# Mutating a Minibinder Against PilT

The target was twitching motility protein PilT from Pseudomonadota.

Target sequence: MSVVVMDASALLALLLKEPGAALVRSHLDDAAMTTVNLAEVVSYYAKQGLPRLSIEALLKPFPIEIIPVDIDLSYDAGMLRPLTLAGGLSLGDRCCLALARRMNRPALTGERRWPEIAEAAGVRVELIR

Starting binder sequence: SEEELEKKREKYKDELKELEKQVPILLKKYIELKKELKDLKDDDDEEEKEEVKQQIKTIKLFFSNAKVVFEFYGLDPNESLQKAFNAVLDD

The predicted pose of the binder on its target:
């Protein structure tokens, strides 16, 4: 059962060996991530020129629970925009927060501004760094 | 524990096998690109050189990240894979 919801910055911190990587590693067996946040990670590598097969080979071995953004989650993420407008959170950020709220689990992120903003949305945030 | 890690390796064995298959493929391409860059240095347009350099950078990114995956599973690369990692990341 997943106990945290990761955004793209958290997974990338592990893959790129950024500060916070060890904390992310400790959660790989009990983390969830939305399909939108997965797309953000994939986009990072695609922008660098990696072909899809190589990106799949890097990411699919991780035991992260990938959760599709369904219709209800889409509305939830959209409704978070007024609460998060001042912080400039992306759609992907709001999808992560919406899933964390649905699951009643903390969001795991490298984004320093999230704790202040996510509290308004009723989501606890664990910073990786 | 080693027992838990072995269970994860078995669960994801097909994914790990696919990652291992990519390493020699990209090593070959890396070697080809390094040769291409060497042949371009003295006489060729700057845009073509930058495209080759970017492709080399992309392959190095793959190898760096593949190493993180193997480290997560506690896998020591065999001699062939280790040579590939050394050739790309130590270069």

Every structure and binding effect described here was predicted by computation, and none was measured.

## 1. Leu26→Met

Leu26→Met was predicted to improve on the starting binder. In the binder's first helix, leucine had only grazed target Ser54, whereas methionine brushed both Ser54 and Leu50. The longer, flexible side chain may have fitted this partly nonpolar edge better, although such light contacts explain little. The variant became the template, the best design so far and the basis for further mutation.

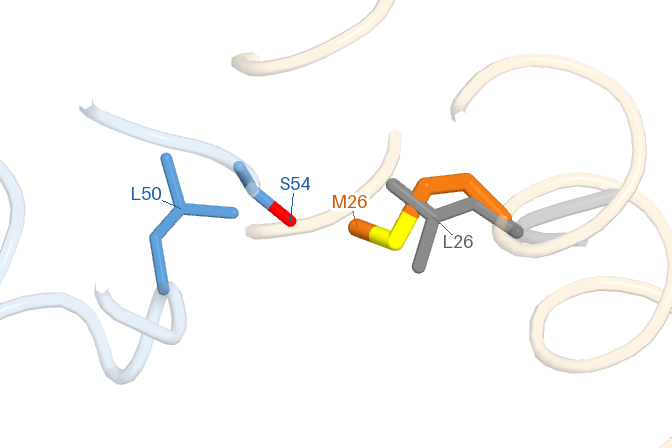
Leu26→Met, with the old side chain in gray, the new one in orange, and target Leu50 and Ser54 in blue. The close-ups each come from a single predicted structure, whose polar contacts are dashed; some don't hold up in repeat predictions, and the text doesn't count them.

## 2. Tyr12→Ala

The binder with Tyr12→Ala was expected to bind about as avidly as the template. The first-helix tyrosine had rested against target loop residues Pro61 and Pro63, while alanine scarcely reached Pro61. Aromatic rings often pair well with proline, yet this one appeared dispensable. The template kept tyrosine.

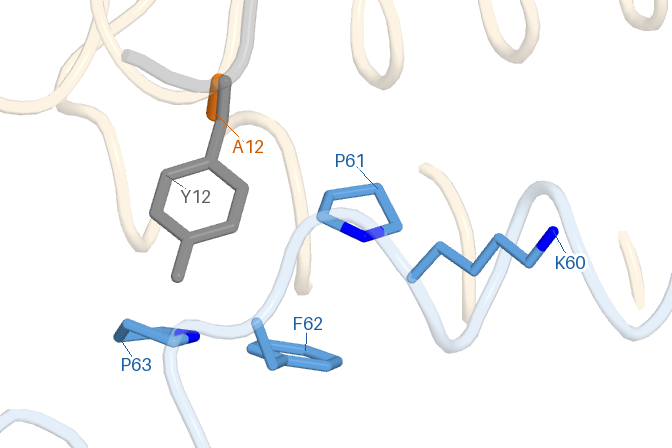
Tyr12→Ala beside target Lys60, Pro61, Phe62 and Pro63.

## 3. Tyr12→Leu

Tyr12→Leu was evaluated for its effect on binding, and the prediction was unfavorable. Leucine kept both proline contacts and added target Phe62. Elsewhere, binder Glu71 gained a salt bridge to target Lys17, and binder Phe72 a backbone hydrogen bond to target Arg25, but binder Lys8 lost its packing and salt bridge with target Asp29. Since alanine had been tolerated, the branched leucine may have shifted the neighboring interface. It was not retained.

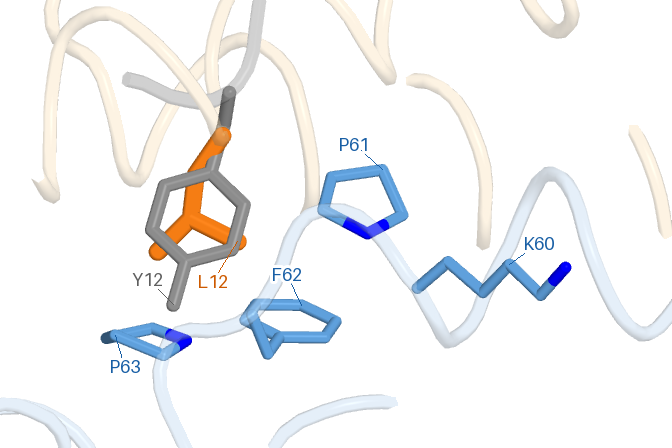
Tyr12→Leu with the target stretch from Lys60 to Pro63.

## 4. Asn65→Thr

With Asn65→Thr introduced, predicted affinity rose. From the binder's second helix, both side chains lay against target Leu15, Tyr45 and Leu58 and hydrogen-bonded to Tyr45. A compact hydroxyl side chain plausibly suited this largely hydrophobic site better than an amide. Target Lys17 also gained a salt bridge with binder Glu71, though it now sat near the like-charged binder Lys67. Thr65 joined Met26 in the template.

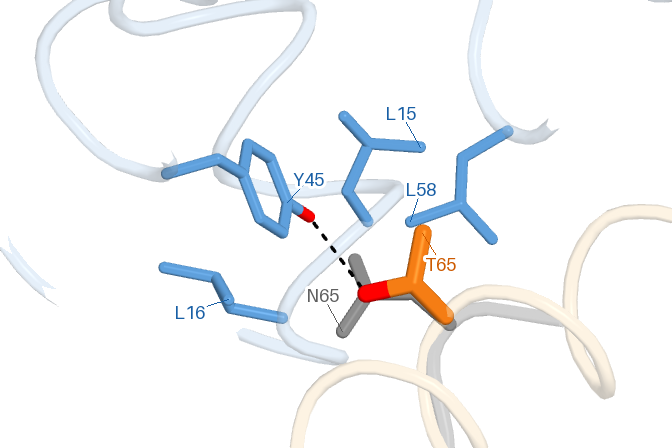
Asn65→Thr among target Leu15, Leu16, Tyr45 and Leu58.

## 5. Thr65→Ser

Predicted affinity for the Thr65→Ser variant stayed about the same. Serine preserved the hydrogen bond to target Tyr45 and the packing against Tyr45 and Leu58, but gave up Leu15. Binder Lys67 also ceased to crowd target Lys17. The small hydroxyl side chain thus seemed to matter more than threonine's methyl group. Threonine remained in place.

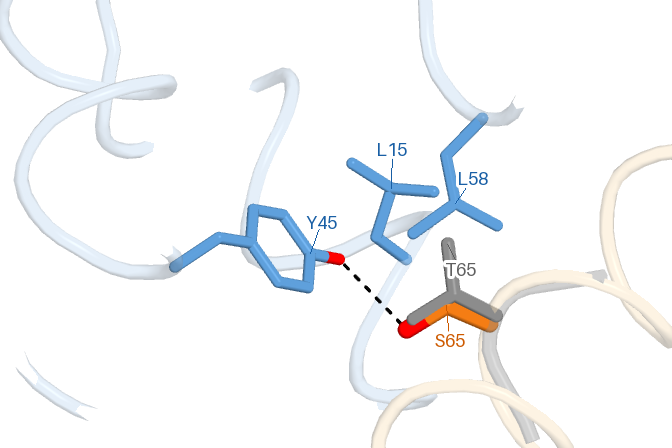
Thr65→Ser with target Leu15, Tyr45 and Leu58.

## 6. Phe72→Tyr

Phe72→Tyr brought no appreciable change in predicted binding. Either ring, projecting from the second helix, lay against target Arg25, Leu28 and Pro63. Tyrosine added a hydrogen bond to target Asp29, and binder Leu61 picked up target Tyr44. The new bond may merely have replaced bonds to water, and the mutation was not adopted.

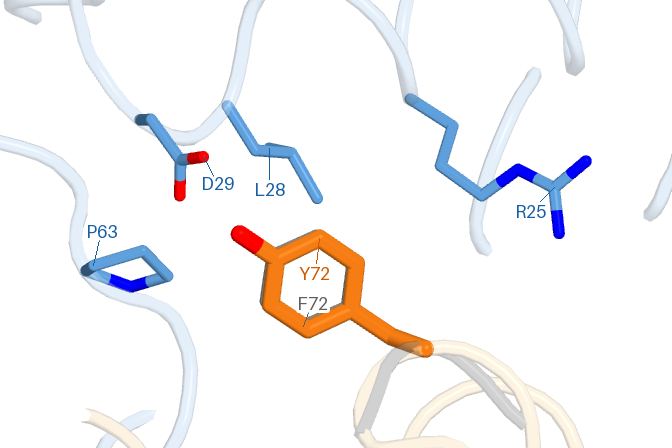
Phe72→Tyr near target Arg25, Leu28, Asp29 and Pro63.

## 7. Leu16→Lys

The binder with Leu16→Lys was expected to bind less avidly than the template. This first-helix leucine had leaned on target Pro61, but lysine found no lasting partner on the target. Losing nonpolar cover for the proline probably outweighed a new contact between binder Phe72 and target Phe62. Leucine was kept.

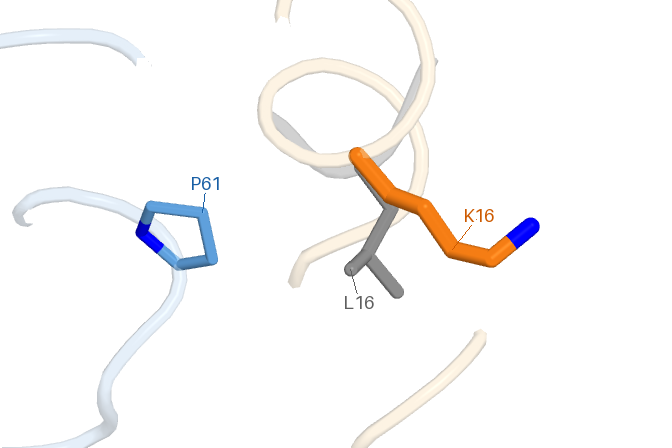
Leu16→Lys beside target Pro61.

## 8. Thr58→Ser

When Thr58→Ser was evaluated, the computed verdict was neutral. The second-helix threonine had hydrogen-bonded to the backbone of target Gln48 and touched Gly49 and Leu50; serine kept only Gly49. Binder Gln22 also lost its hydrogen bond to target Ser54. Binder Gln54, however, took up the Gln48 backbone, perhaps compensating. The template was unchanged.

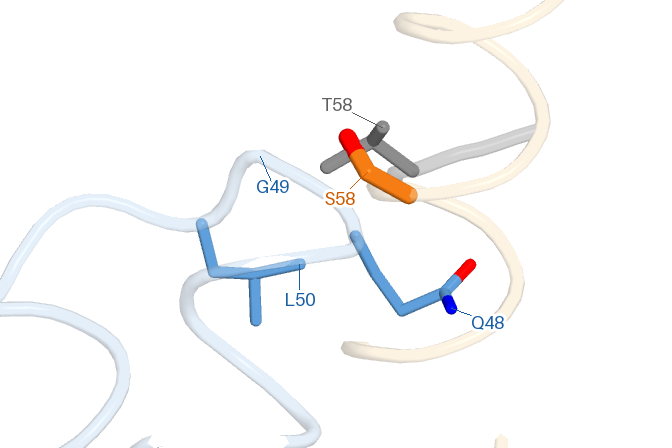
Thr58→Ser with target Gln48, Gly49 and Leu50.

## 9. Ala87→Ile

With Ala87→Ile introduced, modelled affinity held steady. Neither side chain at this third-helix position made sustained contact with the target, so the added bulk presumably had no target surface to bury. A backbone hydrogen bond appeared between binder Glu71 and target Arg25 without evident benefit. Alanine stayed.

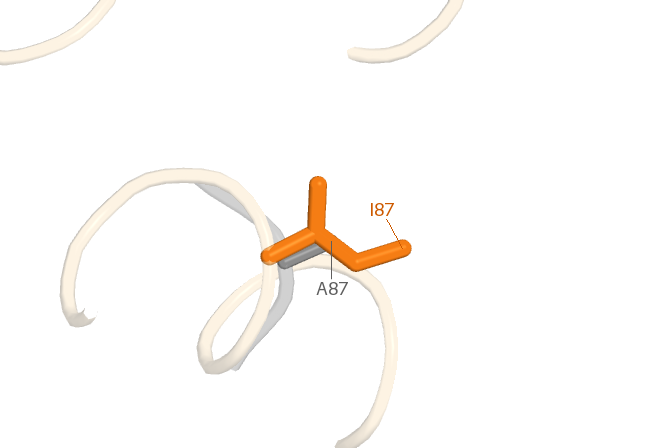
Ala87→Ile, with no target residue near enough to be drawn.

## 10. Glu71→Gln

Predicted affinity for the Glu71→Gln variant was essentially unchanged. Removing the charge from this second-helix residue ended its salt bridge with target Lys17 and left a glancing contact with target Arg25. The ion pair apparently contributed little, as is common where water competes for charges. The template retained glutamate.

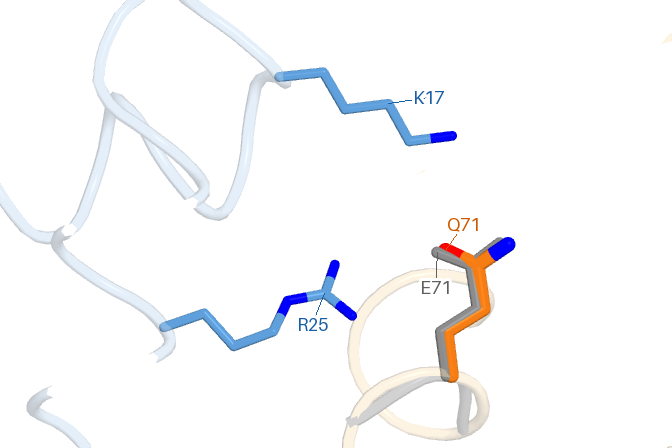
Glu71→Gln with target Lys17 and Arg25.

## 11. Leu19→Trp

Leu19→Trp was predicted to be a large regression from the template. Both first-helix side chains met target Ala57 and Leu58, but the surroundings rearranged. Binder Lys8 lost its salt bridge to target Asp29, while binder Tyr12 and Glu15 lost target Pro63 and Pro61, respectively. New contacts from binder Lys8, Tyr12 and Leu61 did not compensate. The indole was probably too bulky for a site closely fitted to leucine, and it was discarded.

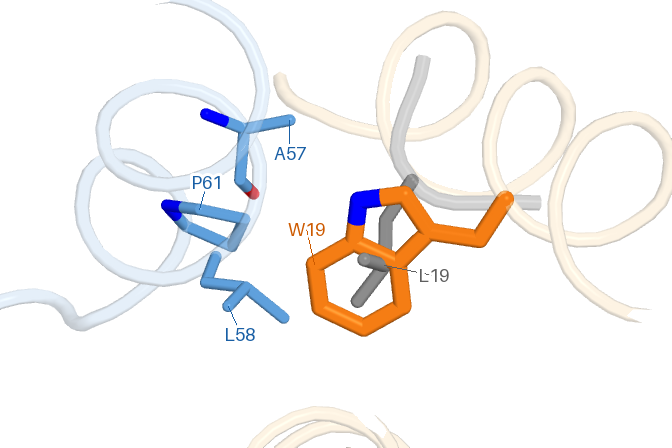
Leu19→Trp near target Ala57, Leu58 and Pro61.

## 12. Glu18→Gln

The binder with Glu18→Gln was expected to bind much as the template did. Glutamate and glutamine alike only skimmed target Ala57 from the first helix, suggesting a peripheral position where the charge counted for little. The mutation was not carried forward.

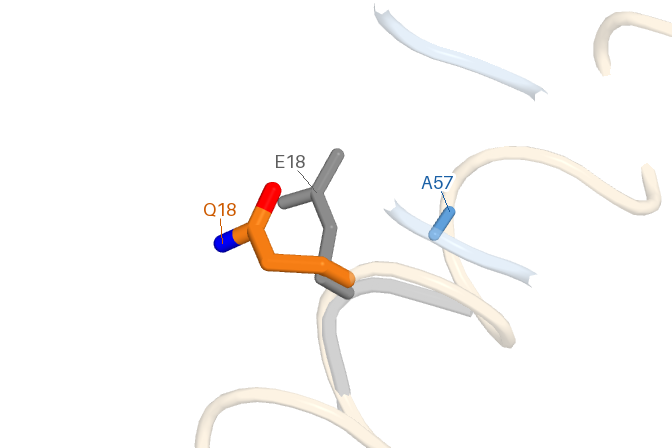
Glu18→Gln beside target Ala57.

## 13. Glu15→Asp

Glu15→Asp was assessed for binding, and the prediction was neutral. The shorter acid, in the first helix, still lay against target Lys60 and Pro61. Binder Lys8 and Tyr12 gained contacts with target Pro63 and Phe62, respectively, while binder Phe72 lost target Arg25. These adjustments seemed to balance, and glutamate stayed.

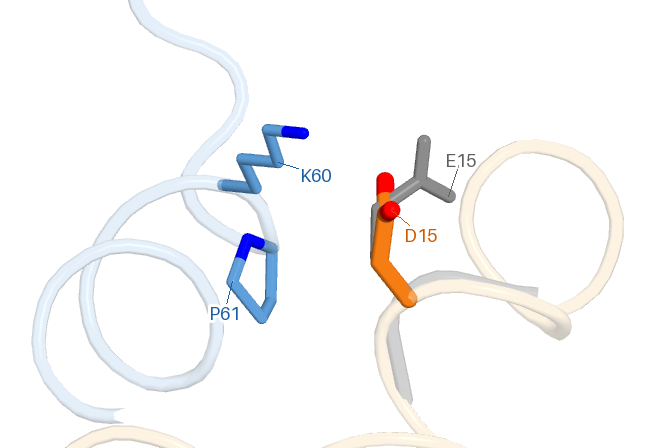
Glu15→Asp with target Lys60 and Pro61.

## 14. Glu15→Lys

With Glu15→Lys introduced, computed affinity remained about level. Lysine made the same contacts with target Lys60 and Pro61. Reversing a charge beside a target lysine might have been costly, so the tolerance of both aspartate and lysine implied that charge pairing mattered little here. The template was left as it was.

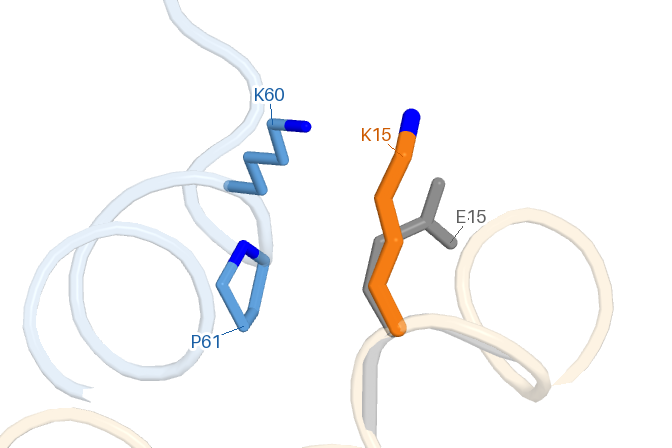
Glu15→Lys beside target Lys60 and Pro61.

## 15. Leu19→Glu

Predicted affinity for the Leu19→Glu variant fell sharply. Leucine's packing against target Ala57 and Leu58 gave way to faint contacts with Ala57 and Pro61. Binder Tyr12 lost both target prolines, and binder Lys8 its salt bridge, despite new contacts farther along the first helix. A carboxylate was probably ill suited to this nonpolar surface. Together with tryptophan, it suggested a site selective for both size and hydrophobicity. Leucine was retained.

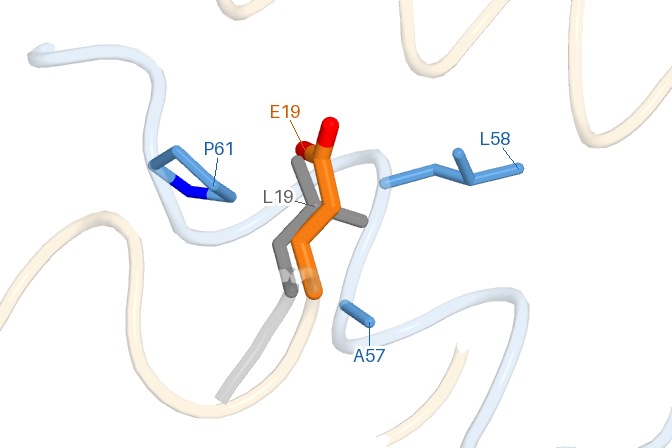
Leu19→Glu with target Ala57, Leu58 and Pro61.

## 16. Phe62→Lys

Binder Phe62→Lys produced a large regression in predicted binding. The second-helix ring had covered target Leu50, Ser54 and Leu58. Lysine kept Leu50 and hydrogen-bonded to Ser54, but abandoned Leu58. Binder Gln22 lost its own bond to Ser54, binder Thr65 lost target Leu15, and binder Lys8 lost its salt bridge. A polar contact apparently could not repay placing a charge among the target's leucines. The mutation was rejected.

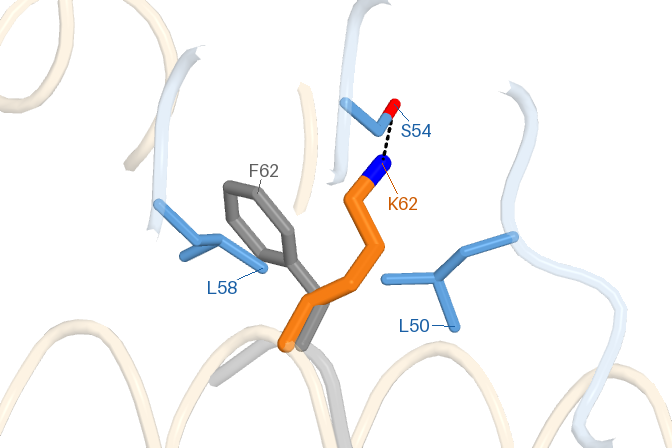
Phe62→Lys among target Leu50, Ser54 and Leu58.

## The resulting design

The best design carried Leu26→Met + Asn65→Thr. It was predicted to bind far better than the starting binder, with a confidently modelled interface.

Final binder sequence: SEEELEKKREKYKDELKELEKQVPIMLKKYIELKKELKDLKDDDDEEEKEEVKQQIKTIKLFFSTAKVVFEFYGLDPNESLQKAFNAVLDD

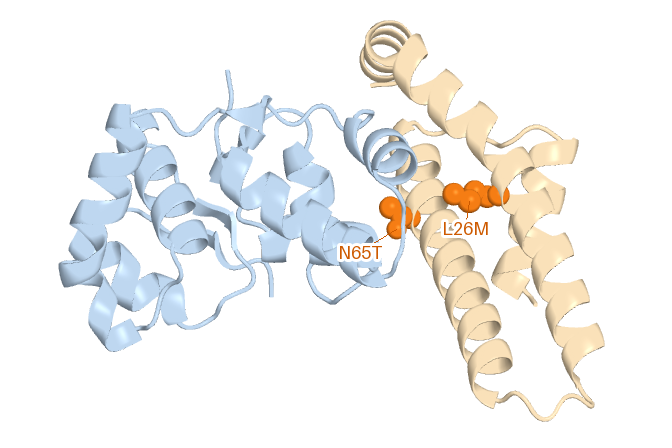
The final complex, with the target in pale blue, the binder in pale orange, and the Leu26→Met and Asn65→Thr side chains as orange spheres.

## What PilT wanted from a binder

The predictions favored two binder helices covering the nonpolar surface around target Leu50, Ala57, Leu58 and Pro61. Among the binder positions tested, Leu19 and Phe62 appeared to carry the interface, supported by Leu16. The preferred side chains were medium-sized aliphatic ones at 16 and 19, a hydrophobic ring at 62, methionine over leucine at 26, and threonine or serine at 65, facing target Tyr45. Binder Leu61, Val68, Val69 and Tyr73 also lined the interface but were never varied.

Binder positions 15, 18, 58, 71, 72 and 87 tolerated the substitutions tried without predicted gain, and position 12 accepted alanine but not leucine. Above all, the predictions favored keeping the hydrophobic contacts closely fitted and uncharged, avoiding lysine at binder positions 16 and 62, and both glutamate and the bulk of tryptophan at 19.